# Designing a minibinder for a SnoaL-like domain-containing protein

The target is a bacterial SnoaL-like domain-containing protein.

Target sequence: MIGALVAKKALADSFDALNRHDLPRFMAAWRDDGVFIYPGEIPESGTFQGKSAVEGWFRRFFEQFPTIQFDVRDICVRNIFDVAGNNVVAVHWNIQLTNREGRVGQNSGVTVVSIARGKVLLVKDFIFDLGGNFRRNWSAP

Starting binder sequence: NNNLKSDPAEDAAVVRSGIREVIRRARRARRNGGVGLEAARESYEFLRAFVAKYFDGDDQIIPDLFRELKAILDQ

Computed backbone of the complex, before any changes:
Amino acid sequence: MIGALVAKKALADSFDALNRHDLPRFMAAWRDDGVFIYPGEIPESGTFQGKSAVEGWFRRFFEQFPTIQFDVRDICVRNIFDVAGNNVVAVHWNIQLTNREGRVGQNSGVTVVSIARGKVLLVKDFIFDLGGNFRRNWSAP
Amino acid sequence: NNNLKSDPAEDAAVVRSGIREVIRRARRARRNGGVGLEAARESYEFLRAFVAKYFDGDDQIIPDLFRELKAILDQ
């Protein structure tokens, strides 16, 4: 149970960092070999290998969206008895964001995070609306 | 993004673990006079929506886990 509370706190802090555009704090949680997977059929979609590539993706995210407001709804932890810092965590969130063109967007999703030795190894985003509004928010054709 | 499709067994295992955790929360809530039951129901509903959106229904364990959880929530 204590390991689950620590994991939940760490993930909540990571989403707070995103809401504050605090890229250094957000990236501090990542392993150097971390991987980020972003869904959809836009140029920003795909697999981003390594902490430097992940940082580049989130820098682009902050540049595209001057306002980011995640609302974390629940955090499920695969191994509530873990004390070694190896776990898988699922985060359910809603988001409101405003892009650099002034378009307000809303979405929801689940982020699945694999943690190895206390740091983020793999992040997979599952976004519920990948349609036209999603593409327009990213300024994609 | 189709990365889910490239590792479906891992994704199913994460979902099963998540549902089992919510089952434990719901059982605890029943033992504790209903405290936490509403939160467990919210988590049940989001997991149902996530599975419906992103999983192709060949997993026989996930439906059984949802049935168990629903039974606890509806007691």
């Amino acid at each position: 149970m204590i390991g689950a509370l620590v994991a939940k706190k760490a993930l909540a802090d990571s989403f707070d960092a995103l809401n504050r555009h605090d890229l250094p704090r957000f990236m501090a949680a990542w392993r150097d070999d971390g991987v980020f997977i972003y869904p959809g059929e836009i140029p920003e979609s795909g697999t981003f290998q390594g902490k430097s590539a992940v940082e580049g993706w989130f820098r682009r995210f902050f540049e595209q969206f001057p306002t980011i407001q995640f609302d974390v709804r629940d955090i499920c932890v695969r191994n509530i008895f873990d004390v070694a810092g190896n776990n898988v965590v699922a985060v359910h969130w809603n988001i409101q964001l405003t892009n650099r063109e002034g378009r307000v967007g809303q979405n929801s999703g689940v982020t699945v995070v694999s943690i190895a030795r206390g740091k983020v190894l793999l992040v997979k985003d599952f976004i519920f609306d990948l349609g036209g509004n999603f593409r327009r928010n990213w300024s994609a054709p | 993004n189709n990365n889910l499709k490239s590792d479906p067994a891992e994704d199913a295992a994460v979902v099963r673990s998540g549902i089992r955790e919510v089952i434990r929360r719901a059982r605890r809530a029943r033992r504790n006079g209903g405290v936490g039951l509403e939160a467990a129901r919210e988590s049940y509903e989001f997991l149902r929506a996530f599975v419906a959106k992103y999983f192709d229904g060949d997993d026989q364990i996930i439906p059984d886990l949802f049935r168990e959880l629903k039974a606890i929530l509806d007691q």

All structures and effects on binding described here are computed predictions, and none is a laboratory measurement.

## The binder's helices against the target's strands

Q: Binder Glu21 rests against target Cys76 and hydrogen-bonds to the Val77 backbone, while binder Phe50 covers target Val110, Phe126 and Phe128. What comes of changing glutamate 21 to glutamine and phenylalanine 50 to leucine?

A: The mutant ranks far lower than the starting design, which remains the parent sequence, the best so far and the basis for the next mutant. No reliable binding arrangement emerges. Leucine may be too small for the hydrophobic patch, but either replacement could be responsible.

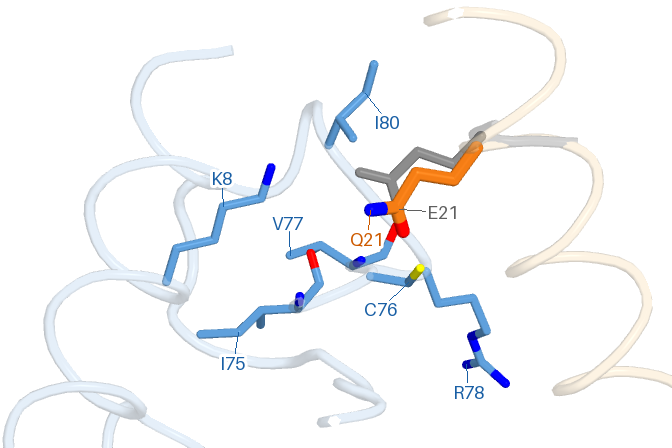
Glutamate 21 to glutamine, overlaid near target Cys76 and Val77, with the old side chain gray, the new one orange and target residues blue. Here and below, any dashes link polar atoms that lie close in one sampled model; a bond that most other predictions lack is treated as absent in the text.

Q: Phe46, in the binder's second helix, lies against target Asp74, His92 and Val110. How does phenylalanine 46 to proline fare?

A: Predicted affinity falls sharply, and the parent sequence stays. The binder cannot be placed with confidence. Proline removes the aromatic ring and lacks the backbone NH that a helix uses for hydrogen bonding, so it probably harms both packing and fold.

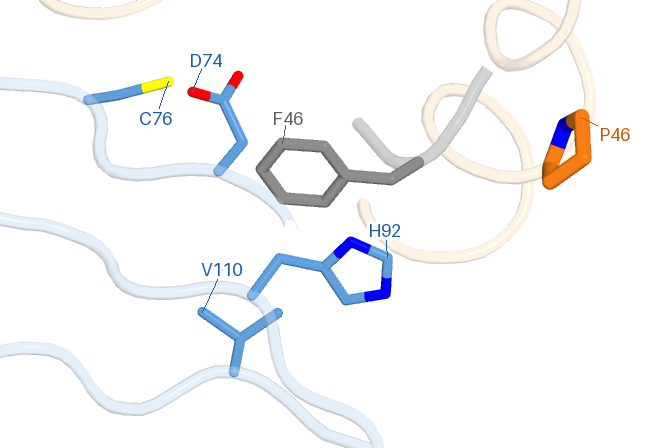
Phenylalanine 46 to proline, overlaid near target Asp74, His92 and Val110.

Q: Binder Tyr54 contacts target Phe126, Ile127 and Phe128 and hydrogen-bonds to the Ile127 backbone. What if tyrosine 54 to glutamate accompanies phenylalanine 46 to asparagine, beside target His92?

A: This mutant ranks lower and is set aside. Its position on the target is uncertain. Two rings give way to polar groups that likely suit these largely hydrophobic surfaces poorly.

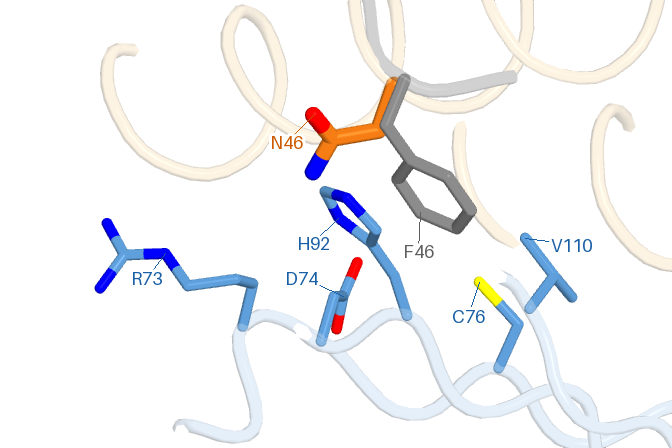
Phenylalanine 46 to asparagine, overlaid near target Asp74, His92 and Val110.

## The binder's N-terminal loop and first helix

Q: Binder Lys5, in the loop, has no stable partner, and binder Ser17 touches target Arg78. What follows from lysine 5 to tyrosine with serine 17 to alanine?

A: Predicted affinity rises, and both replacements enter the parent sequence. Tyr5 lies across target Val35, Ile37, Thr47, Gln49 and Leu122 and hydrogen-bonds to Gln49. Ala17 keeps the contact with target Arg78. The ring plausibly anchors the loop while alanine steadies the helix, although their contributions cannot be separated.

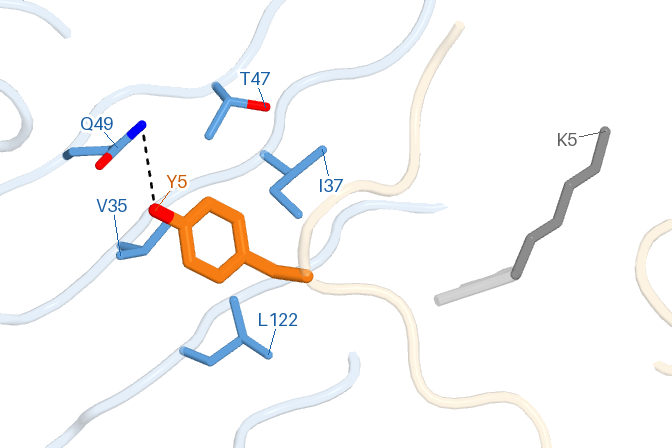
Lysine 5 to tyrosine among target Val35, Ile37, Thr47, Gln49 and Leu122.

Q: Binder Val14 now sits against target Arg78, Val88, Val89 and Ala90. What does valine 14 to methionine do?

A: It ranks far lower, so valine stays. Met14 reaches target Cys76 and keeps the other contacts except Arg78, while binder Arg25 gains a hydrogen bond to the target's Ile75 backbone. These modest changes do not explain so large a drop.

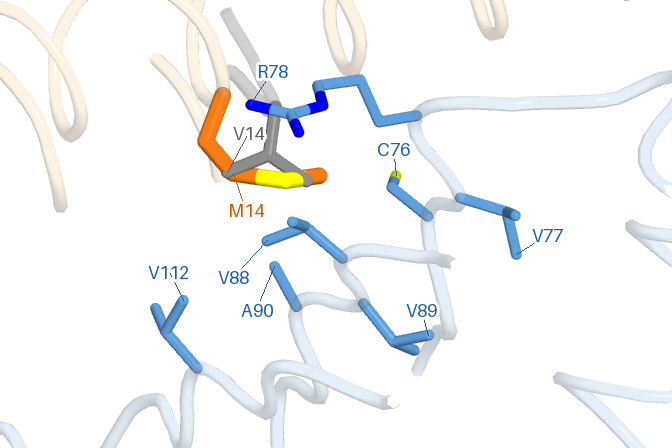
Valine 14 to methionine beside target Cys76, Arg78, Val88 and Ala90.

Q: Binder Asp11 forms a salt bridge with target Lys124. Binder Arg25 forms another with target Asp74, but also lies near the like charge of target Lys8. What is the effect of aspartate 11 to glutamate plus arginine 25 to asparagine?

A: The ranking is about level, and the parent sequence is retained. The binder docks differently, with Glu11 touching target Leu5 and pairing with target Lys9, and Asn25 finding no lasting partner. A tie in another arrangement does not show that the original salt bridges are dispensable.

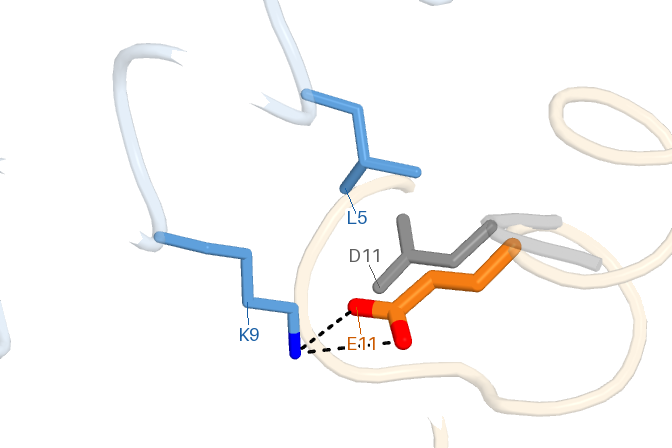
Aspartate 11 to glutamate, overlaid near target Leu5 and Lys9.

Q: Binder Tyr5 spans the patch around target Val35 and Gln49, and binder Val14 meets the one around target Val88. How do tyrosine 5 to glutamate and valine 14 to isoleucine compare?

A: Predicted affinity falls, and neither is kept. Glu5 only grazes target Leu122 and Lys124, whereas Ile14 holds valine's contacts and adds target Val77. Losing the ring's packing is a likely cause, though extra bulk at position 14 may also matter.

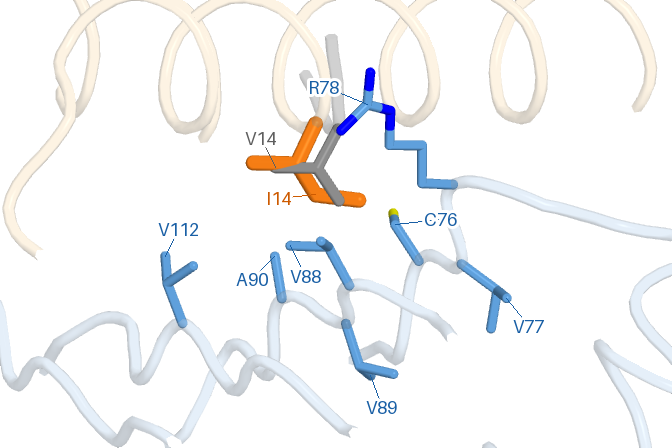
Valine 14 to isoleucine beside target Val77, Arg78, Val88 and Ala90.

## Aromatic contacts and the patch around target Cys76

Q: Binder Arg25 pairs with target Asp74, and binder Phe46 leans on target His92 and Val110. What happens with arginine 25 to methionine and phenylalanine 46 to methionine?

A: Predicted affinity is essentially unchanged, and the parent sequence stands. The binder shifts to another placement, where Met25 brushes target Val83 and Met46 skims target Val83, Ala84, Gly85, Arg117 and Gly118. Such light contacts offer little explanation for the tie.

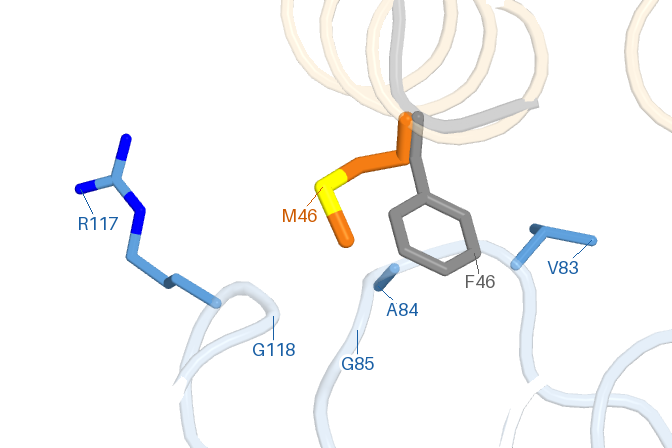
Phenylalanine 46 to methionine, overlaid near target Val83, Ala84, Gly85, Arg117 and Gly118.

Q: Besides packing their rings, binder Tyr5 and Tyr54 hydrogen-bond to target Gln49 and the Ile127 backbone, respectively. Where do tyrosine 5 to phenylalanine and tyrosine 54 to phenylalanine leave the design?

A: It ranks far below the parent sequence, which keeps both tyrosines. No dependable complex is predicted. Only the hydroxyl groups are removed, which suggests that at least one of them matters, probably through its hydrogen bond.

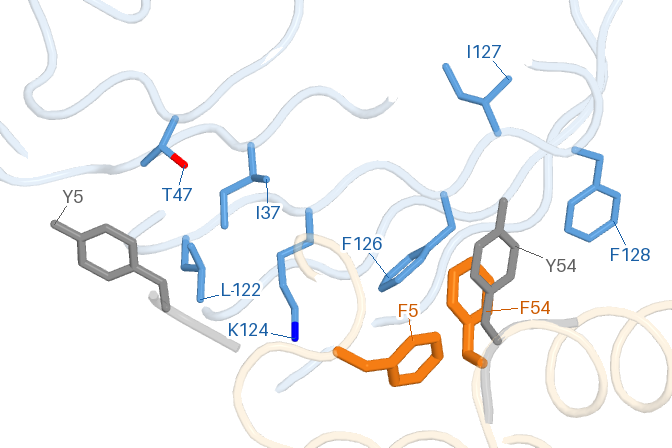
Tyrosines 5 and 54 to phenylalanine, overlaid near target Ile37, Thr47, Phe126 and Ile127.

Q: Binder Val14 contacts target Arg78, Val88, Val89 and Ala90, and one helical turn away Gly18 scarcely reaches target Cys76. What results from valine 14 to methionine with glycine 18 to alanine?

A: The mutant ranks higher and becomes the parent sequence. Met14 keeps all of valine's partners, and both new side chains press on target Cys76. Elsewhere, binder Asn3 hydrogen-bonds to target Thr47, binder Arg25 bonds to the target's Ile75 backbone, and binder Ala49 meets target Phe128, while binder Tyr5 leaves target Ile37.

Methionine alone ranks far lower against the same parent sequence, so Ala18 makes the difference in this pairing. It may stiffen the helix or fill a gap so that methionine seats properly. Its effect without methionine is untested.

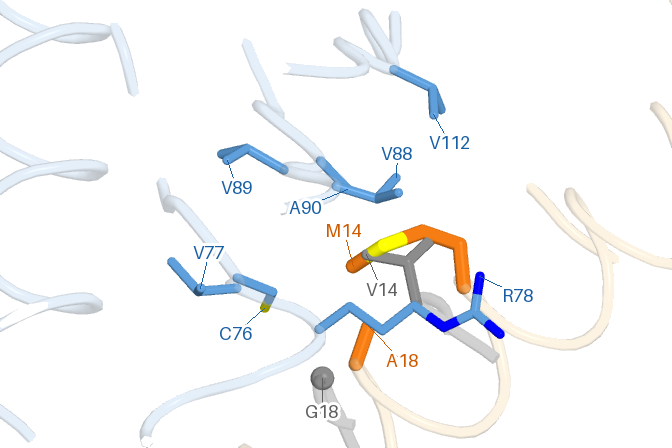
Valine 14 to methionine and glycine 18 to alanine beside target Cys76, Arg78 and Val88.

Q: Binder Ala17 touches target Arg78, and binder Tyr54 lies along target Phe126 to Phe128, bonding to the Ile127 backbone. What about alanine 17 to glutamate with tyrosine 54 to phenylalanine?

A: Predicted affinity falls steeply, and the mutant is dropped. The binder sits differently, with Phe54 on target Cys76, Arg78, Val88, Val89 and Ala90, and Glu17 just reaching target Phe128. The tyrosine hydroxyl may help fix the original orientation, but the larger, charged residue at 17 could also upset it.

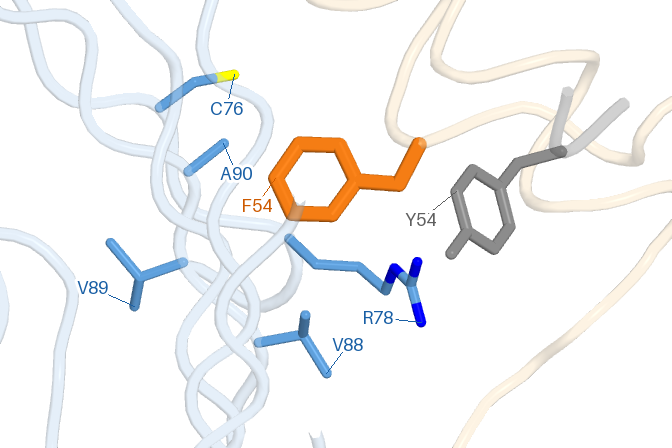
Tyrosine 54 to phenylalanine, overlaid near target Cys76, Arg78, Val88 and Ala90.

Q: Binder Phe46 contacts target His92 and Val110, next to binder Phe50 on target Val110, Phe126 and Phe128. How does the design respond to phenylalanine 46 to tyrosine and phenylalanine 50 to arginine?

A: It ranks much lower, leaving the parent sequence in place. In an altered arrangement, Tyr46 meets target Val83, Ala84, Gly85 and Gly118, while Arg50 touches target Val6 and hydrogen-bonds to the Gly118 backbone. Burying a charge in the original hydrophobic patch would probably be costly, though the added hydroxyl may contribute.

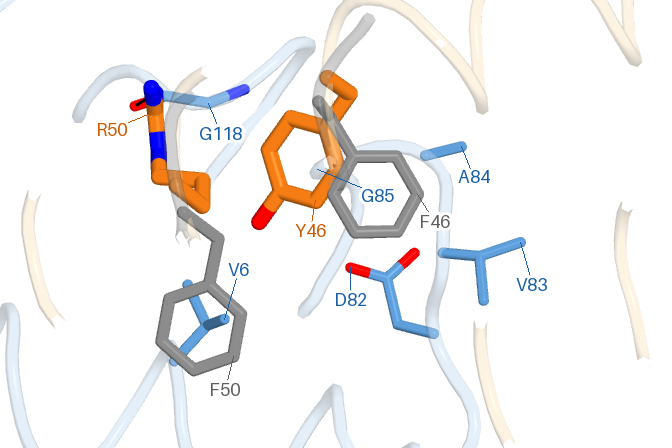
Phenylalanine 46 to tyrosine and phenylalanine 50 to arginine, overlaid near target Val6, Val83 and Gly118.

## The charged edges and the binder's second helix

Q: Binder Glu10 makes a salt bridge with target Arg78, and binder Phe46 rests on target His92 and Val110. What do glutamate 10 to tyrosine and phenylalanine 46 to leucine bring?

A: A large fall in predicted affinity follows, and neither is carried forward. The binder's placement is unresolved. The loss of a charge pair, a flat ring or both could account for this.

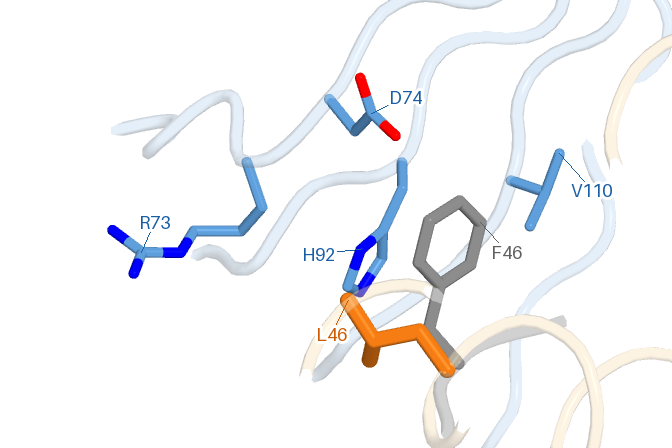
Phenylalanine 46 to leucine, overlaid near target Arg73, His92 and Val110.

Q: Binder Glu10 and Glu42 form salt bridges with target Arg78 and Arg73, respectively. How does glutamate 10 to alanine with glutamate 42 to valine rank?

A: It ranks far lower, so both glutamates stay. Ala10 has no persistent contact, and Val42 only brushes target Arg73. Neither can balance an arginine's charge, so at least one bridge is probably important. Valine's weak preference for helices may add to the cost.

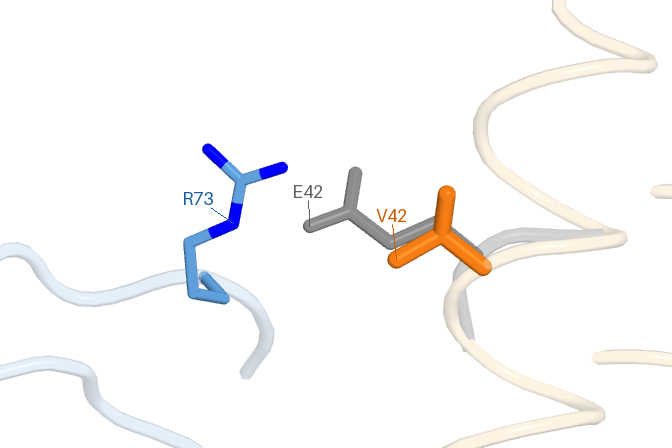
Glutamate 42 to valine beside target Arg73.

Q: Binder Arg24 makes glancing contact with target Ile80, while binder Phe50 covers target Val110, Phe126 and Phe128. What is the outcome of arginine 24 to glycine with phenylalanine 50 to isoleucine?

A: Predicted affinity falls a long way, and the parent sequence is unchanged. The prediction settles on no trustworthy arrangement. Glycine may loosen the first helix, and isoleucine likely covers less of the patch than a ring does.

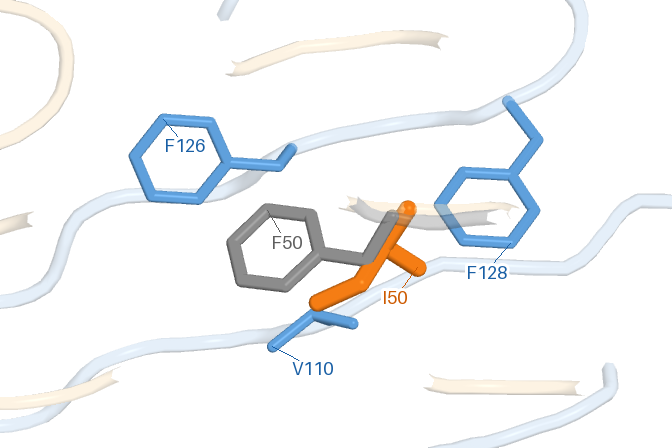
Phenylalanine 50 to isoleucine, overlaid near target Val110, Phe126 and Phe128.

Q: Binder Ala49 touches target Phe128, and binder Tyr54 engages target Phe126, Ile127 and Phe128. What happens on changing alanine 49 to arginine and tyrosine 54 to glutamate?

A: The mutant ranks far lower and is discarded. Neither new residue holds a contact with the target, and binder Asn3 loses its hydrogen bond to target Thr47. Charged side chains presumably prefer water to this nonpolar surface.

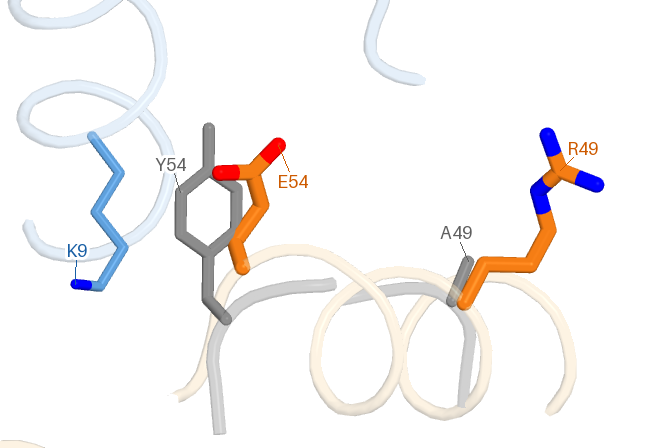
Tyrosine 54 to glutamate and alanine 49 to arginine, overlaid with target Lys9 in view.

Q: Binder Phe50 lies on target Val110, Phe126 and Phe128. What does phenylalanine 50 to tryptophan do?

A: Predicted affinity rises greatly, and the replacement is kept. Trp50 retains those partners and adds target Ala90 and Val112. Binder Ser6 gains a hydrogen bond to target Lys124 and binder Asp11 meets target Phe126, while binder Tyr5 loses target Leu122. As the sole replacement, tryptophan earns the credit, probably because its larger ring fills the hydrophobic site more completely.

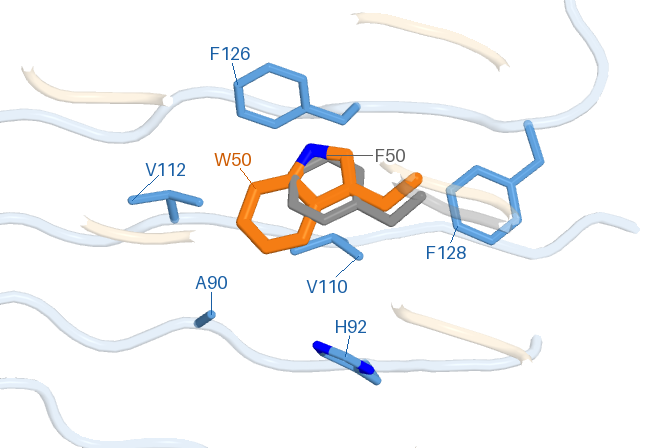
Phenylalanine 50 to tryptophan among target Ala90, Val110, Val112, Phe126 and Phe128.

## The interface as a whole

The best design overall is: NNNLYSDPAEDAAMVRAAIREVIRRARRARRNGGVGLEAARESYEFLRAWVAKYFDGDDQIIPDLFRELKAILDQ

It carries Tyr5, Met14, Ala17, Ala18 and Trp50, ranks far higher than the starting design, and has a confidently predicted interface.

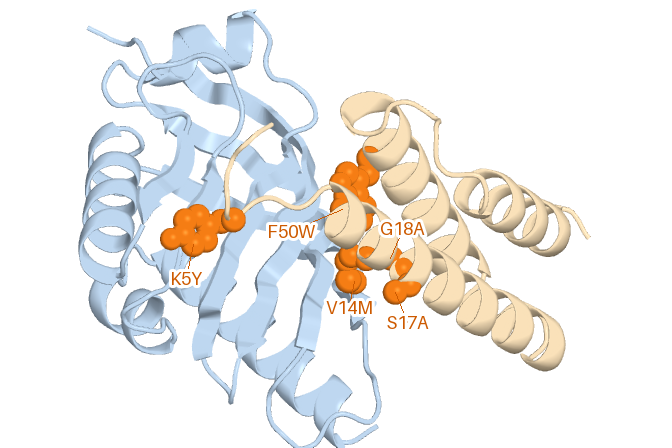
The final complex, with the target pale blue, the binder pale orange and side chains that differ from the start as orange spheres.

The predictions favor an aromatic face on the binder's second helix. This means tryptophan at 50 over the hydrophobic strands around target Val110, phenylalanine at 46 against target His92, and tyrosine at 54 bonding to the target's Ile127 backbone. The evidence is clearest for Trp50, since most other replacements come in pairs.

On the first helix, they favor methionine at 14 only when alanine occupies 18, with both against target Cys76. Alanine at 17 is favored together with a loop tyrosine at 5, which offers both packing and a hydrogen bond to target Gln49. Binder glutamates at 10 and 42 suit target Arg78 and Arg73. Binder Asp11, Glu21 and Arg25 supply further polar contacts whose separate value is unknown.

The predictions disfavor proline at binder position 46, charged residues at 5, 50 or 54, smaller aliphatic residues at 50, and removing both the Tyr5 and Tyr54 hydroxyls or both glutamate salt bridges. Overall, they favor broad rings on this target's hydrophobic strands, held in position by hydrogen bonds and complementary charges at the edges.